# A helical minibinder against NusG, residue by residue

On a loop of the transcription termination/antitermination protein NusG sits a phenylalanine that both helices of our starting design lean on. That design is a 66-residue minibinder, and it serves as the reference until a variant surpasses it. Every structure and binding verdict here comes from prediction rather than measurement.

Target sequence: MSEEVGAKRWYAVHTYSGYENKVKKNLEKRVESMNMTEQIFRVVIPEEEETQVKDGKAKTTVKKTFPGYVLVELIMTDESWYVVRNTPGVTGFVGSAGAGSKPNPLLPEEVRFILKQMGLKEKTIDVELEVGEQVRIKSGPFANQVGEVQEIETDKFKLTVLVDMFGRETPVEVEFDQIEKL

Starting binder: PSLARALLRVIIRFLLHQLMELLRRRRENGEDNDEEIRRVIERLRQLRYRYFENDEEFIEFIAEIQ

The two are predicted to dock like this:
Amino acid sequence: MSEEVGAKRWYAVHTYSGYENKVKKNLEKRVESMNMTEQIFRVVIPEEEETQVKDGKAKTTVKKTFPGYVLVELIMTDESWYVVRNTPGVTGFVGSAGAGSKPNPLLPEEVRFILKQMGLKEKTIDVELEVGEQVRIKSGPFANQVGEVQEIETDKFKLTVLVDMFGRETPVEVEFDQIEKL
Amino acid sequence: PSLARALLRVIIRFLLHQLMELLRRRRENGEDNDEEIRRVIERLRQLRYRYFENDEEFIEFIAEIQ
């Protein structure tokens, strides 16, 4: 019988407030013990670093931005849904409209923005870019310039684009979120 | 926008969609889902009081989402 294979997407999960770290630890442990590493990938607690100056010295702390919620990257199936929902401290997926209904995922643009704001980047992004493709730079000092991809550093989320400046090709280093495919 | 505002936008959108679906099911199918509706409203209330100073600010934010 055919069963649709879902794409890897991000979902919002509600937890008891203060249980976010416990949920992350428990879910990651269950992923290993239940052999779910190909269906459930990352568990992220929304947080960002906050720098405060006290007594003339900078002190960096980590602040949870959104208590009671975690973000989970997974392929939605009955099994992955069950594993997440039955993790101790999880109250359910956000947006499920009744018993047994599956939630909607976050939109790709929402995910990119949220991860960027947390200082996180897609470490296993399926990049549909290849060396030799034409891209346009969306932001930064080279905004609106078009160039050819010369090198891709997927693990650092960076690429080198050859931009034509006064008849000379100039290599420019940009991040994945600073370009768009033509 | 800040991280908190981006998360608020996503979570509130999901909660409002969930609320509208629960209300639709009660209206159209006679489902007894008052407890689920109350829980969604309480989660919205918690976000309103944690992240917004007054009801007008909250309502304006919701209007931007729609």

## The first helix and the N-terminus

The predicted effect of Leu7→Glu with Arg13→Lys is much weaker binding. In the reference, the binder's Leu7 nestles against target Pro46, Phe66 and Ile114, while its Arg13 forms a salt bridge with target Glu110. The variant cannot be placed reliably. Lysine keeps the positive charge, so burying a carboxylate among greasy side chains is the likelier problem.

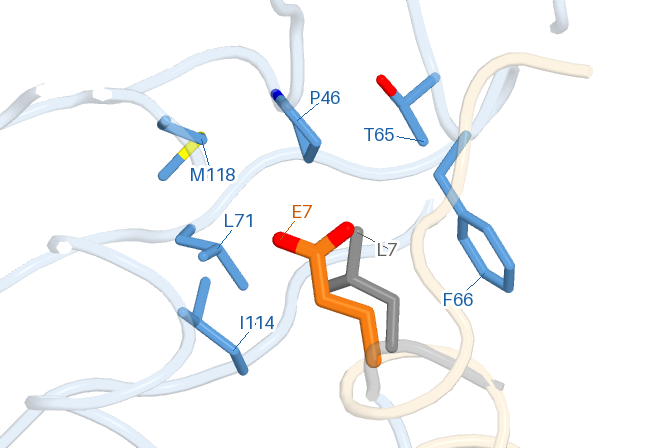
Leu7→Glu, overlaid on the reference pose near target Pro46, Phe66 and Ile114, with the old side chain gray, the new one orange and target residues blue. Only one of the repeated predictions is pictured each time, with dashes for its possible hydrogen bonds; a bond that most other predictions lack is treated as absent in the text.

Checked in silico, Ala6→Gly with Arg50→Gln looks like a downgrade. Ala6 rests on target Phe113, which glycine only grazes, and Gln50 gives up the arginine's contact with target Pro67. Glycine also tends to loosen helices, so either mutation could contribute.

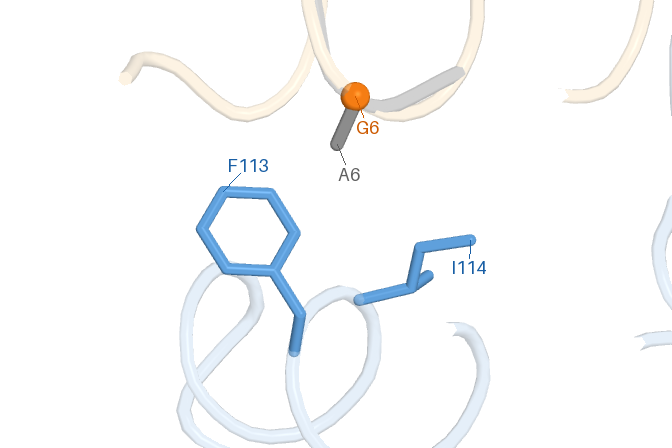
Ala6→Gly beside target Phe113 and Ile114.

Introduced together, Pro1→Ile and Arg50→Phe are a predicted setback. Proline's ring lies against target Phe113, whereas isoleucine merely brushes target Gln117. Phe50 finds no lasting partner to replace target Pro67. Extra hydrophobic bulk seems of little use without a surface to cover.

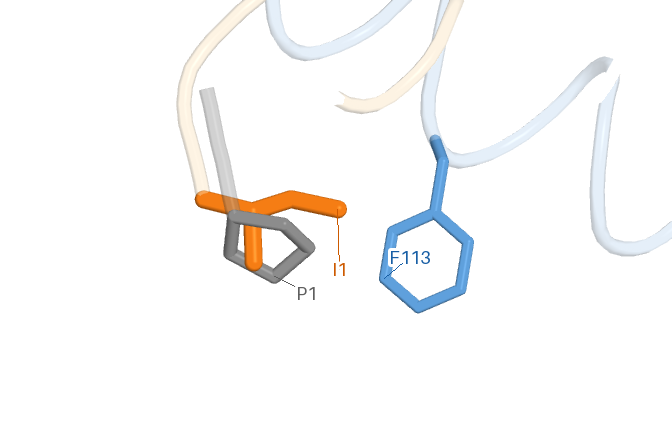
Pro1→Ile beside target Phe113.

## The second helix

In simulations of the complex, the variant with Arg25→Tyr and Leu47→Glu binds far less favorably than the reference. Glu47 trades leucine's packing against target Phe66 for a hydrogen bond to target Tyr69. Tyr25 loses arginine's hydrogen bond to the backbone of target Ala97. Binder Glu21 also leaves Ala97, and binder Arg43 releases target Thr91. The new polar contact apparently cannot repay these losses.

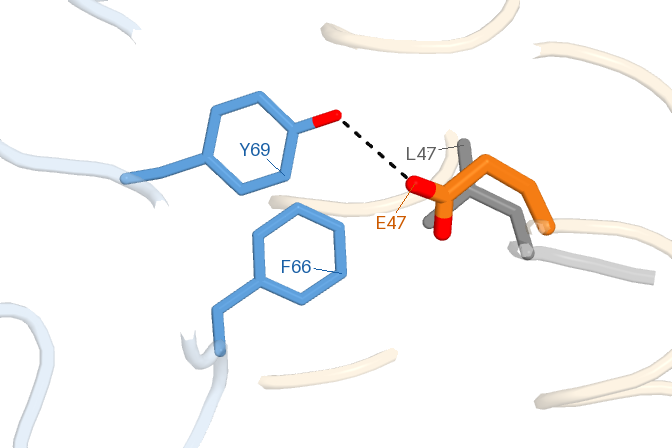
Leu47→Glu near target Phe66 and Tyr69.

After Leu47→Ile and Arg50→Asn, the binder is expected to lose affinity. Isoleucine, branched closer to the backbone, misses target Phe66 and only skims Tyr69. Asn50 does not hold target Pro67, and binder Glu21 again loses target Ala97. Shape may matter here as much as greasiness.

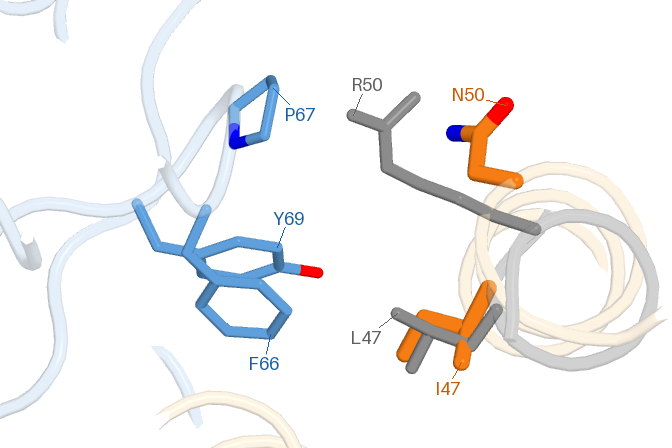
Leu47→Ile and Arg50→Asn near target Phe66, Pro67 and Tyr69.

The variant with Arg43→Phe and Leu47→Tyr is predicted to bind much more weakly than the reference. Arg43 lies against target His14 and hydrogen-bonds to Thr91; phenylalanine does neither. Tyr47 leaves target Phe66 to pack and hydrogen-bond with Tyr69. Although binder Phe14 picks up target Gly95, the binder's Gln18, Glu21 and Arg25 all shed contacts with that loop, suggesting a wider disturbance.

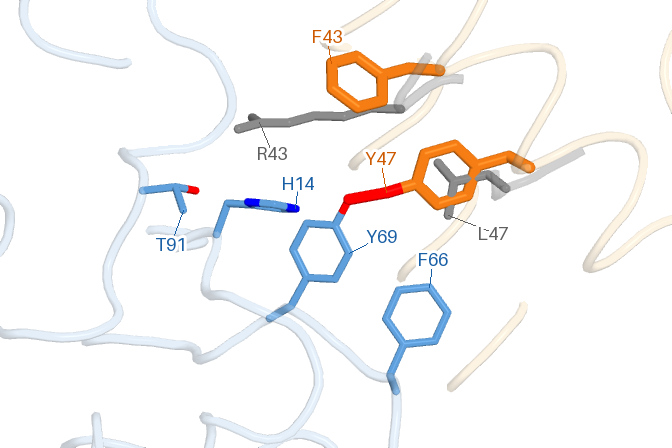
Leu47→Tyr and Arg43→Phe among target His14, Phe66, Tyr69 and Thr91.

## Around target Ile114 and Phe66

Ser2→Met with Leu3→Arg is expected to weaken binding sharply. Leu3 is tucked among target Glu48, Thr65, Ile114, Gln117 and Met118, but arginine abandons this niche for target Glu50. Met2 loses serine's faint contact with target Phe113, and binder Pro1 leaves that ring too. A charged side chain probably suits this partly hydrophobic niche poorly.

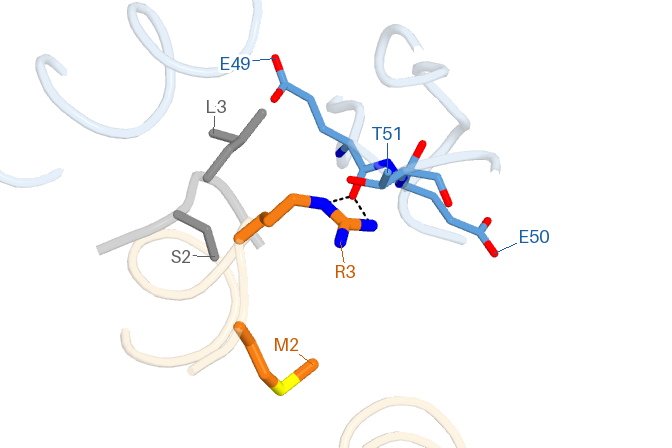
Leu3→Arg and Ser2→Met near target Glu49, Glu50 and Thr51, with the old binder overlaid on the new pose.

Tested computationally, Pro1→Ile with Ile11→Tyr looks like a major downgrade. Ile11 normally fits between target Phe66, Tyr69 and Val94, and the variant yields no trustworthy pose. Pro1→Ile appeared earlier in a milder loss, so suspicion falls on tyrosine, which may be too bulky for this space.

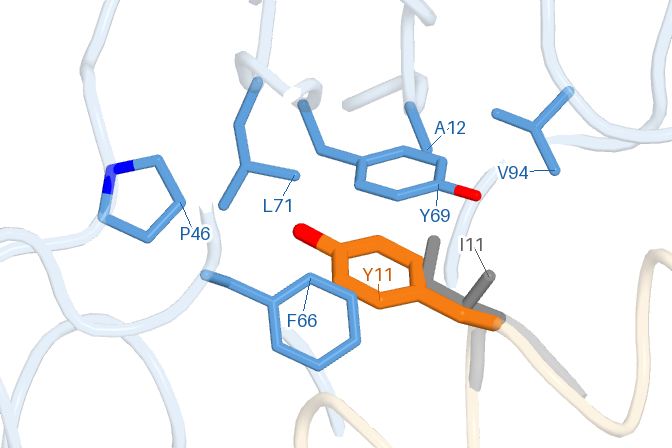
Ile11→Tyr, overlaid on the reference pose among target Phe66, Tyr69 and Val94.

In this binder, Leu8→Ile with Tyr51→Phe is a large predicted setback. Both positions still touch target Phe66, but removing tyrosine's hydroxyl deletes a hydrogen bond to the backbone of target Thr65. That bond may matter, as may isoleucine's lower helix propensity, though the contacts hardly explain so large a drop.

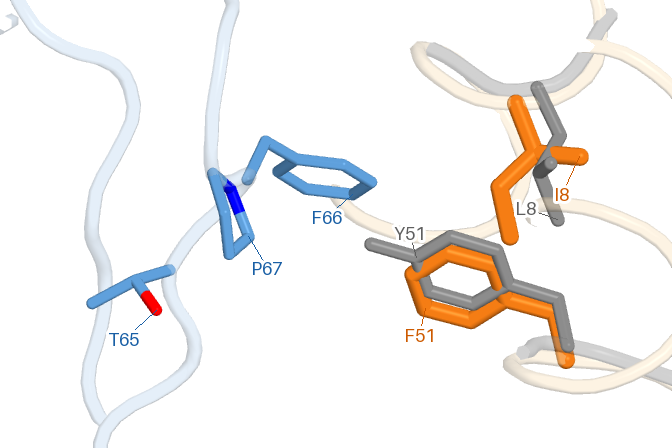
Tyr51→Phe and Leu8→Ile beside target Thr65, Phe66 and Pro67.

## The loop from target Val94 onward

In the modelled complex, the variant with Phe14→Tyr and Leu15→Ile binds less favorably than the reference. Binder Phe14 contacts target Val94, Asn104 and Leu106. Tyrosine keeps the latter pair and hydrogen-bonds to the backbone of Pro105, but leaves Val94. Ile15 only grazes Val94, where leucine sat firmly. Uncovering this valine plausibly costs more than the new bond returns.

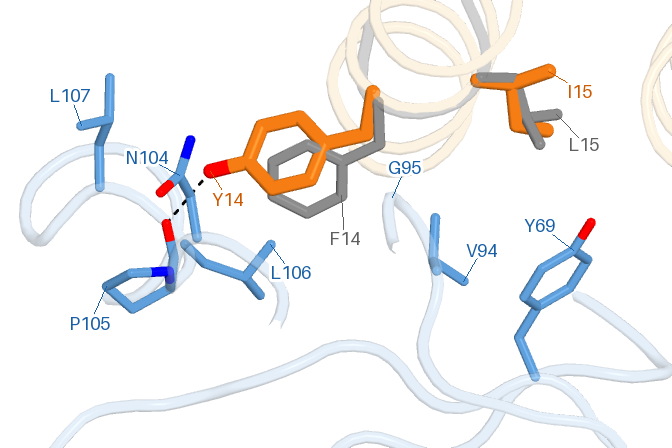
Phe14→Tyr and Leu15→Ile around target Val94, Asn104, Pro105 and Leu106.

After Gln18→Glu and Arg43→Tyr, the binder shows a predicted gain in affinity. Glu18 stays against target Gly95 and Ser96, shifting its backbone hydrogen bond from Ser96 to Gly95; carboxylates are good acceptors for exposed backbone NH groups. Tyr43 gives up target Thr91 but both packs and hydrogen-bonds with target His14, a bond phenylalanine could not offer. Either mutation may be responsible, and both enter the new reference.

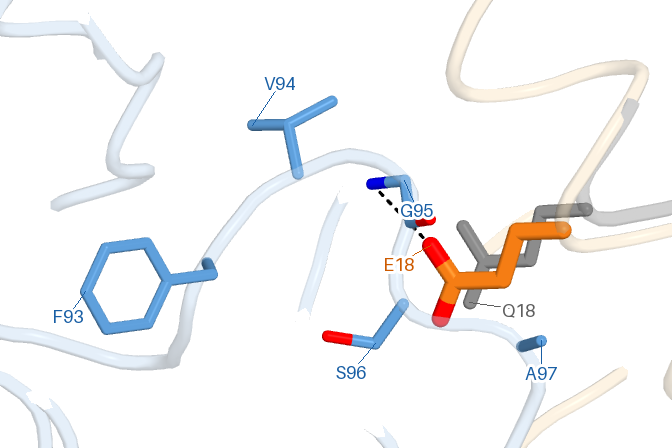
Gln18→Glu beside target Gly95, Ser96 and Ala97.

The variant with Phe14→Leu and Tyr43→His is expected to bind more strongly than this reference. Leu14 keeps target Val94 and Asn104 while releasing Gly95 and Leu106. His43 still leans on target His14, but now packs and hydrogen-bonds with Tyr69. New hydrogen bonds also link binder His17 to target Asn104 and binder Glu18 to the backbone of target Ser96. The smaller side chains may let the binder settle closer. Both are carried forward.

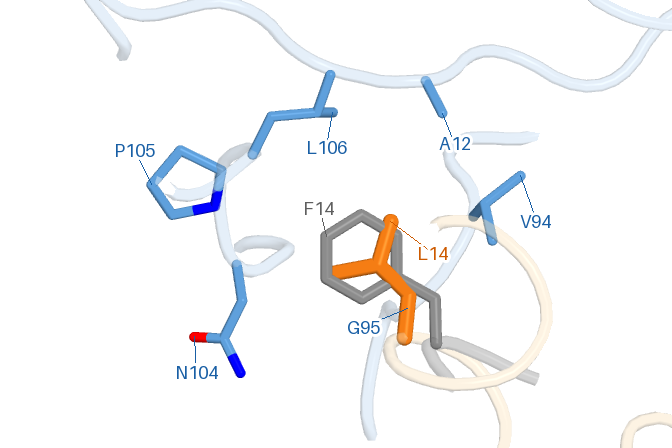
Phe14→Leu near target Val94, Gly95, Asn104 and Leu106.

## Along the face of the first helix

The predicted result of Ile11→Trp with Leu15→Met is weaker binding. Tryptophan keeps target Phe66 and Tyr69 and reaches Ala12 and Leu71, but loses Val94. Met15 adds target Tyr69 to leucine's Val94 contact. Meanwhile binder Leu7 loses target Leu71, and the Glu18 and His43 hydrogen bonds to target Ser96 and Tyr69 disappear. The large ring may be displacing its neighbors.

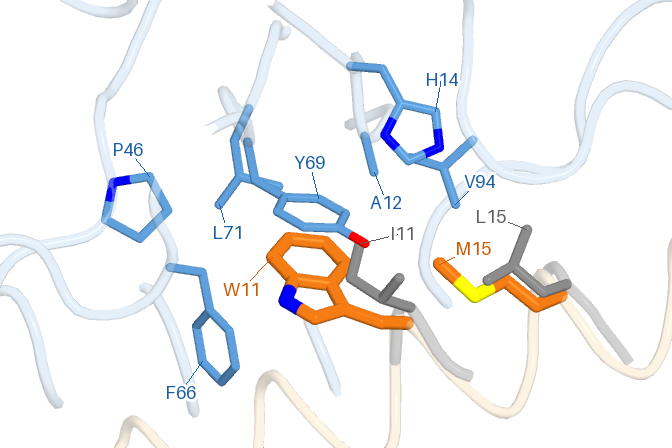
Ile11→Trp and Leu15→Met among target Ala12, Phe66, Tyr69, Leu71 and Val94.

Evaluated in silico, Leu7→Tyr with Leu14→Phe looks like a severe downgrade. No dependable pose emerges. Phenylalanine at binder position 14 was accommodated in earlier references, which points toward Tyr7. The pocket that leucine fills, lined by target Pro46, Phe66, Leu71 and Ile114, probably cannot take a rigid ring with a polar tip.

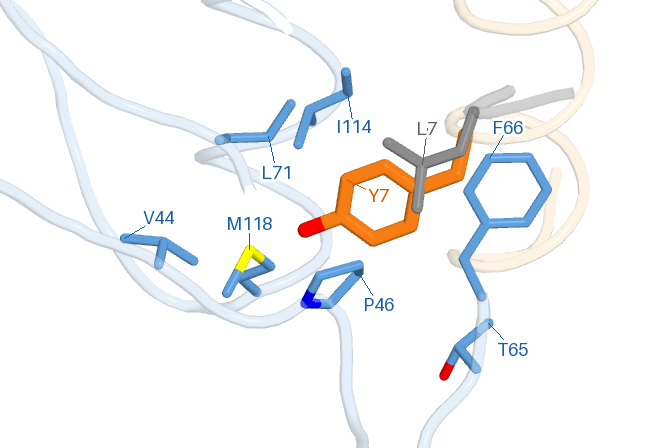
Leu7→Tyr, overlaid on the reference pose among target Pro46, Phe66, Leu71 and Ile114.

Made together, Leu14→Val and Glu18→Arg are a modelled setback. The shorter valine retains target Val94 but not Asn104. Arg18 hydrogen-bonds to target Ser101 and the Gly95 backbone, yet lets go of Ser96 and Ala97. Binder Glu36 and Arg39 engage target Ala97 as Arg25 releases it, and binder His43 moves from target His14 to Val94. This reshuffled arrangement apparently fits less well.

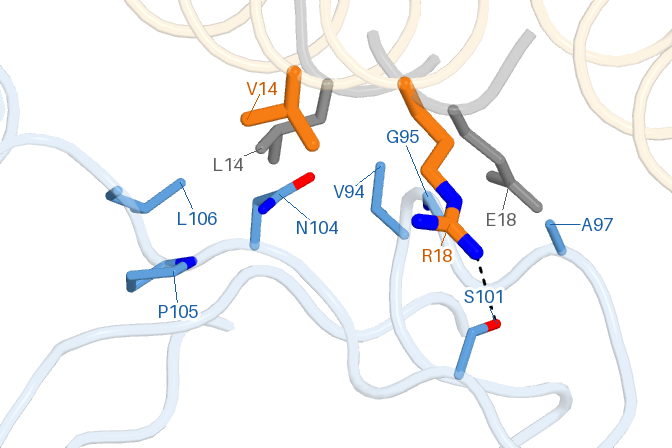
Glu18→Arg and Leu14→Val near target Val94, Gly95, Ser101 and Asn104.

In simulations, the variant with Leu7→Met and Gln46→Glu binds about as favorably as the reference. Methionine, flexible and nonpolar, keeps leucine's contacts with target Pro46, Phe66, Leu71 and Ile114. Binder position 46 has no persistent partner either way. Small gains at target Pro46 and Pro105 accompany the loss of binder Glu18's bond to target Ser96. The reference stays.

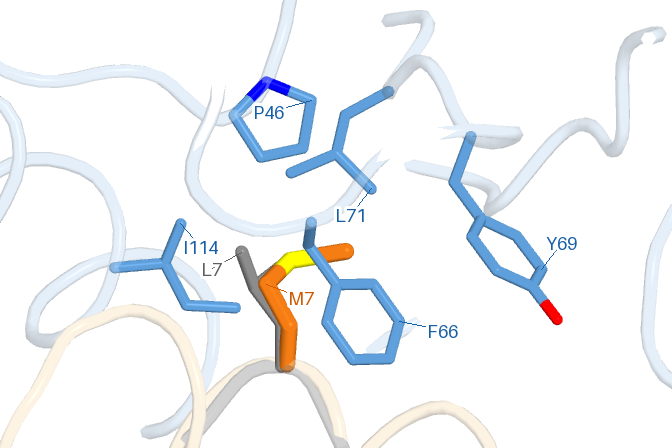
Leu7→Met among target Pro46, Phe66, Leu71 and Ile114.

## What NusG asks of a binder

The best design carries Phe14→Leu, Gln18→Glu and Arg43→His. It has a confidently modelled interface and is predicted to bind far better than the start.

Final binder: PSLARALLRVIIRLLLHELMELLRRRRENGEDNDEEIRRVIEHLRQLRYRYFENDEEFIEFIAEIQ

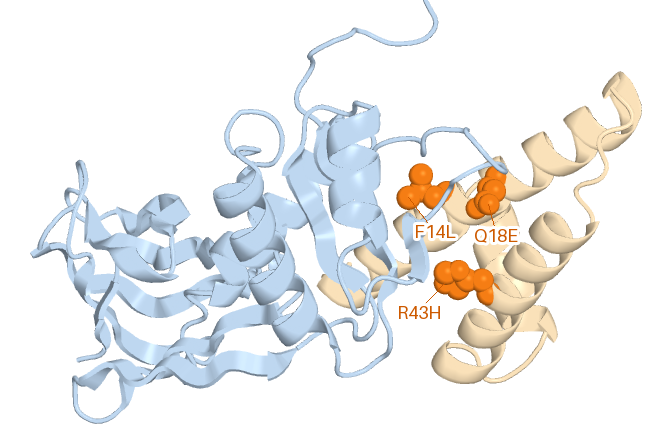
The whole final complex, with the target pale blue, the binder pale orange and side chains that differ from the start as orange spheres.

Because mutations came in pairs, lessons about single positions are inferences. The predictions favor an aliphatic core: binder Leu3 against target Ile114 and Met118, leucine or methionine at binder position 7 beside target Pro46 and Phe66, and binder Ile11, Leu14 and Leu15 covering target Val94. Binder Pro1 and Ala6 rest on target Phe113, and binder Leu8 and Tyr51 on Phe66.

Around that core, they favor well-placed polar groups: binder Glu18 and Arg25 against the target backbone from Gly95 to Ala97, binder Arg13 paired with target Glu110, and a hydrogen-bonding ring, such as histidine, at binder position 43 near target His14 and Tyr69.

They disfavor charge at binder positions 3 and 7, large aromatics at 7 and 11, and the replacements tried for binder Leu47 and Arg50. A new hydrogen bond seldom appears to make up for lost hydrophobic packing.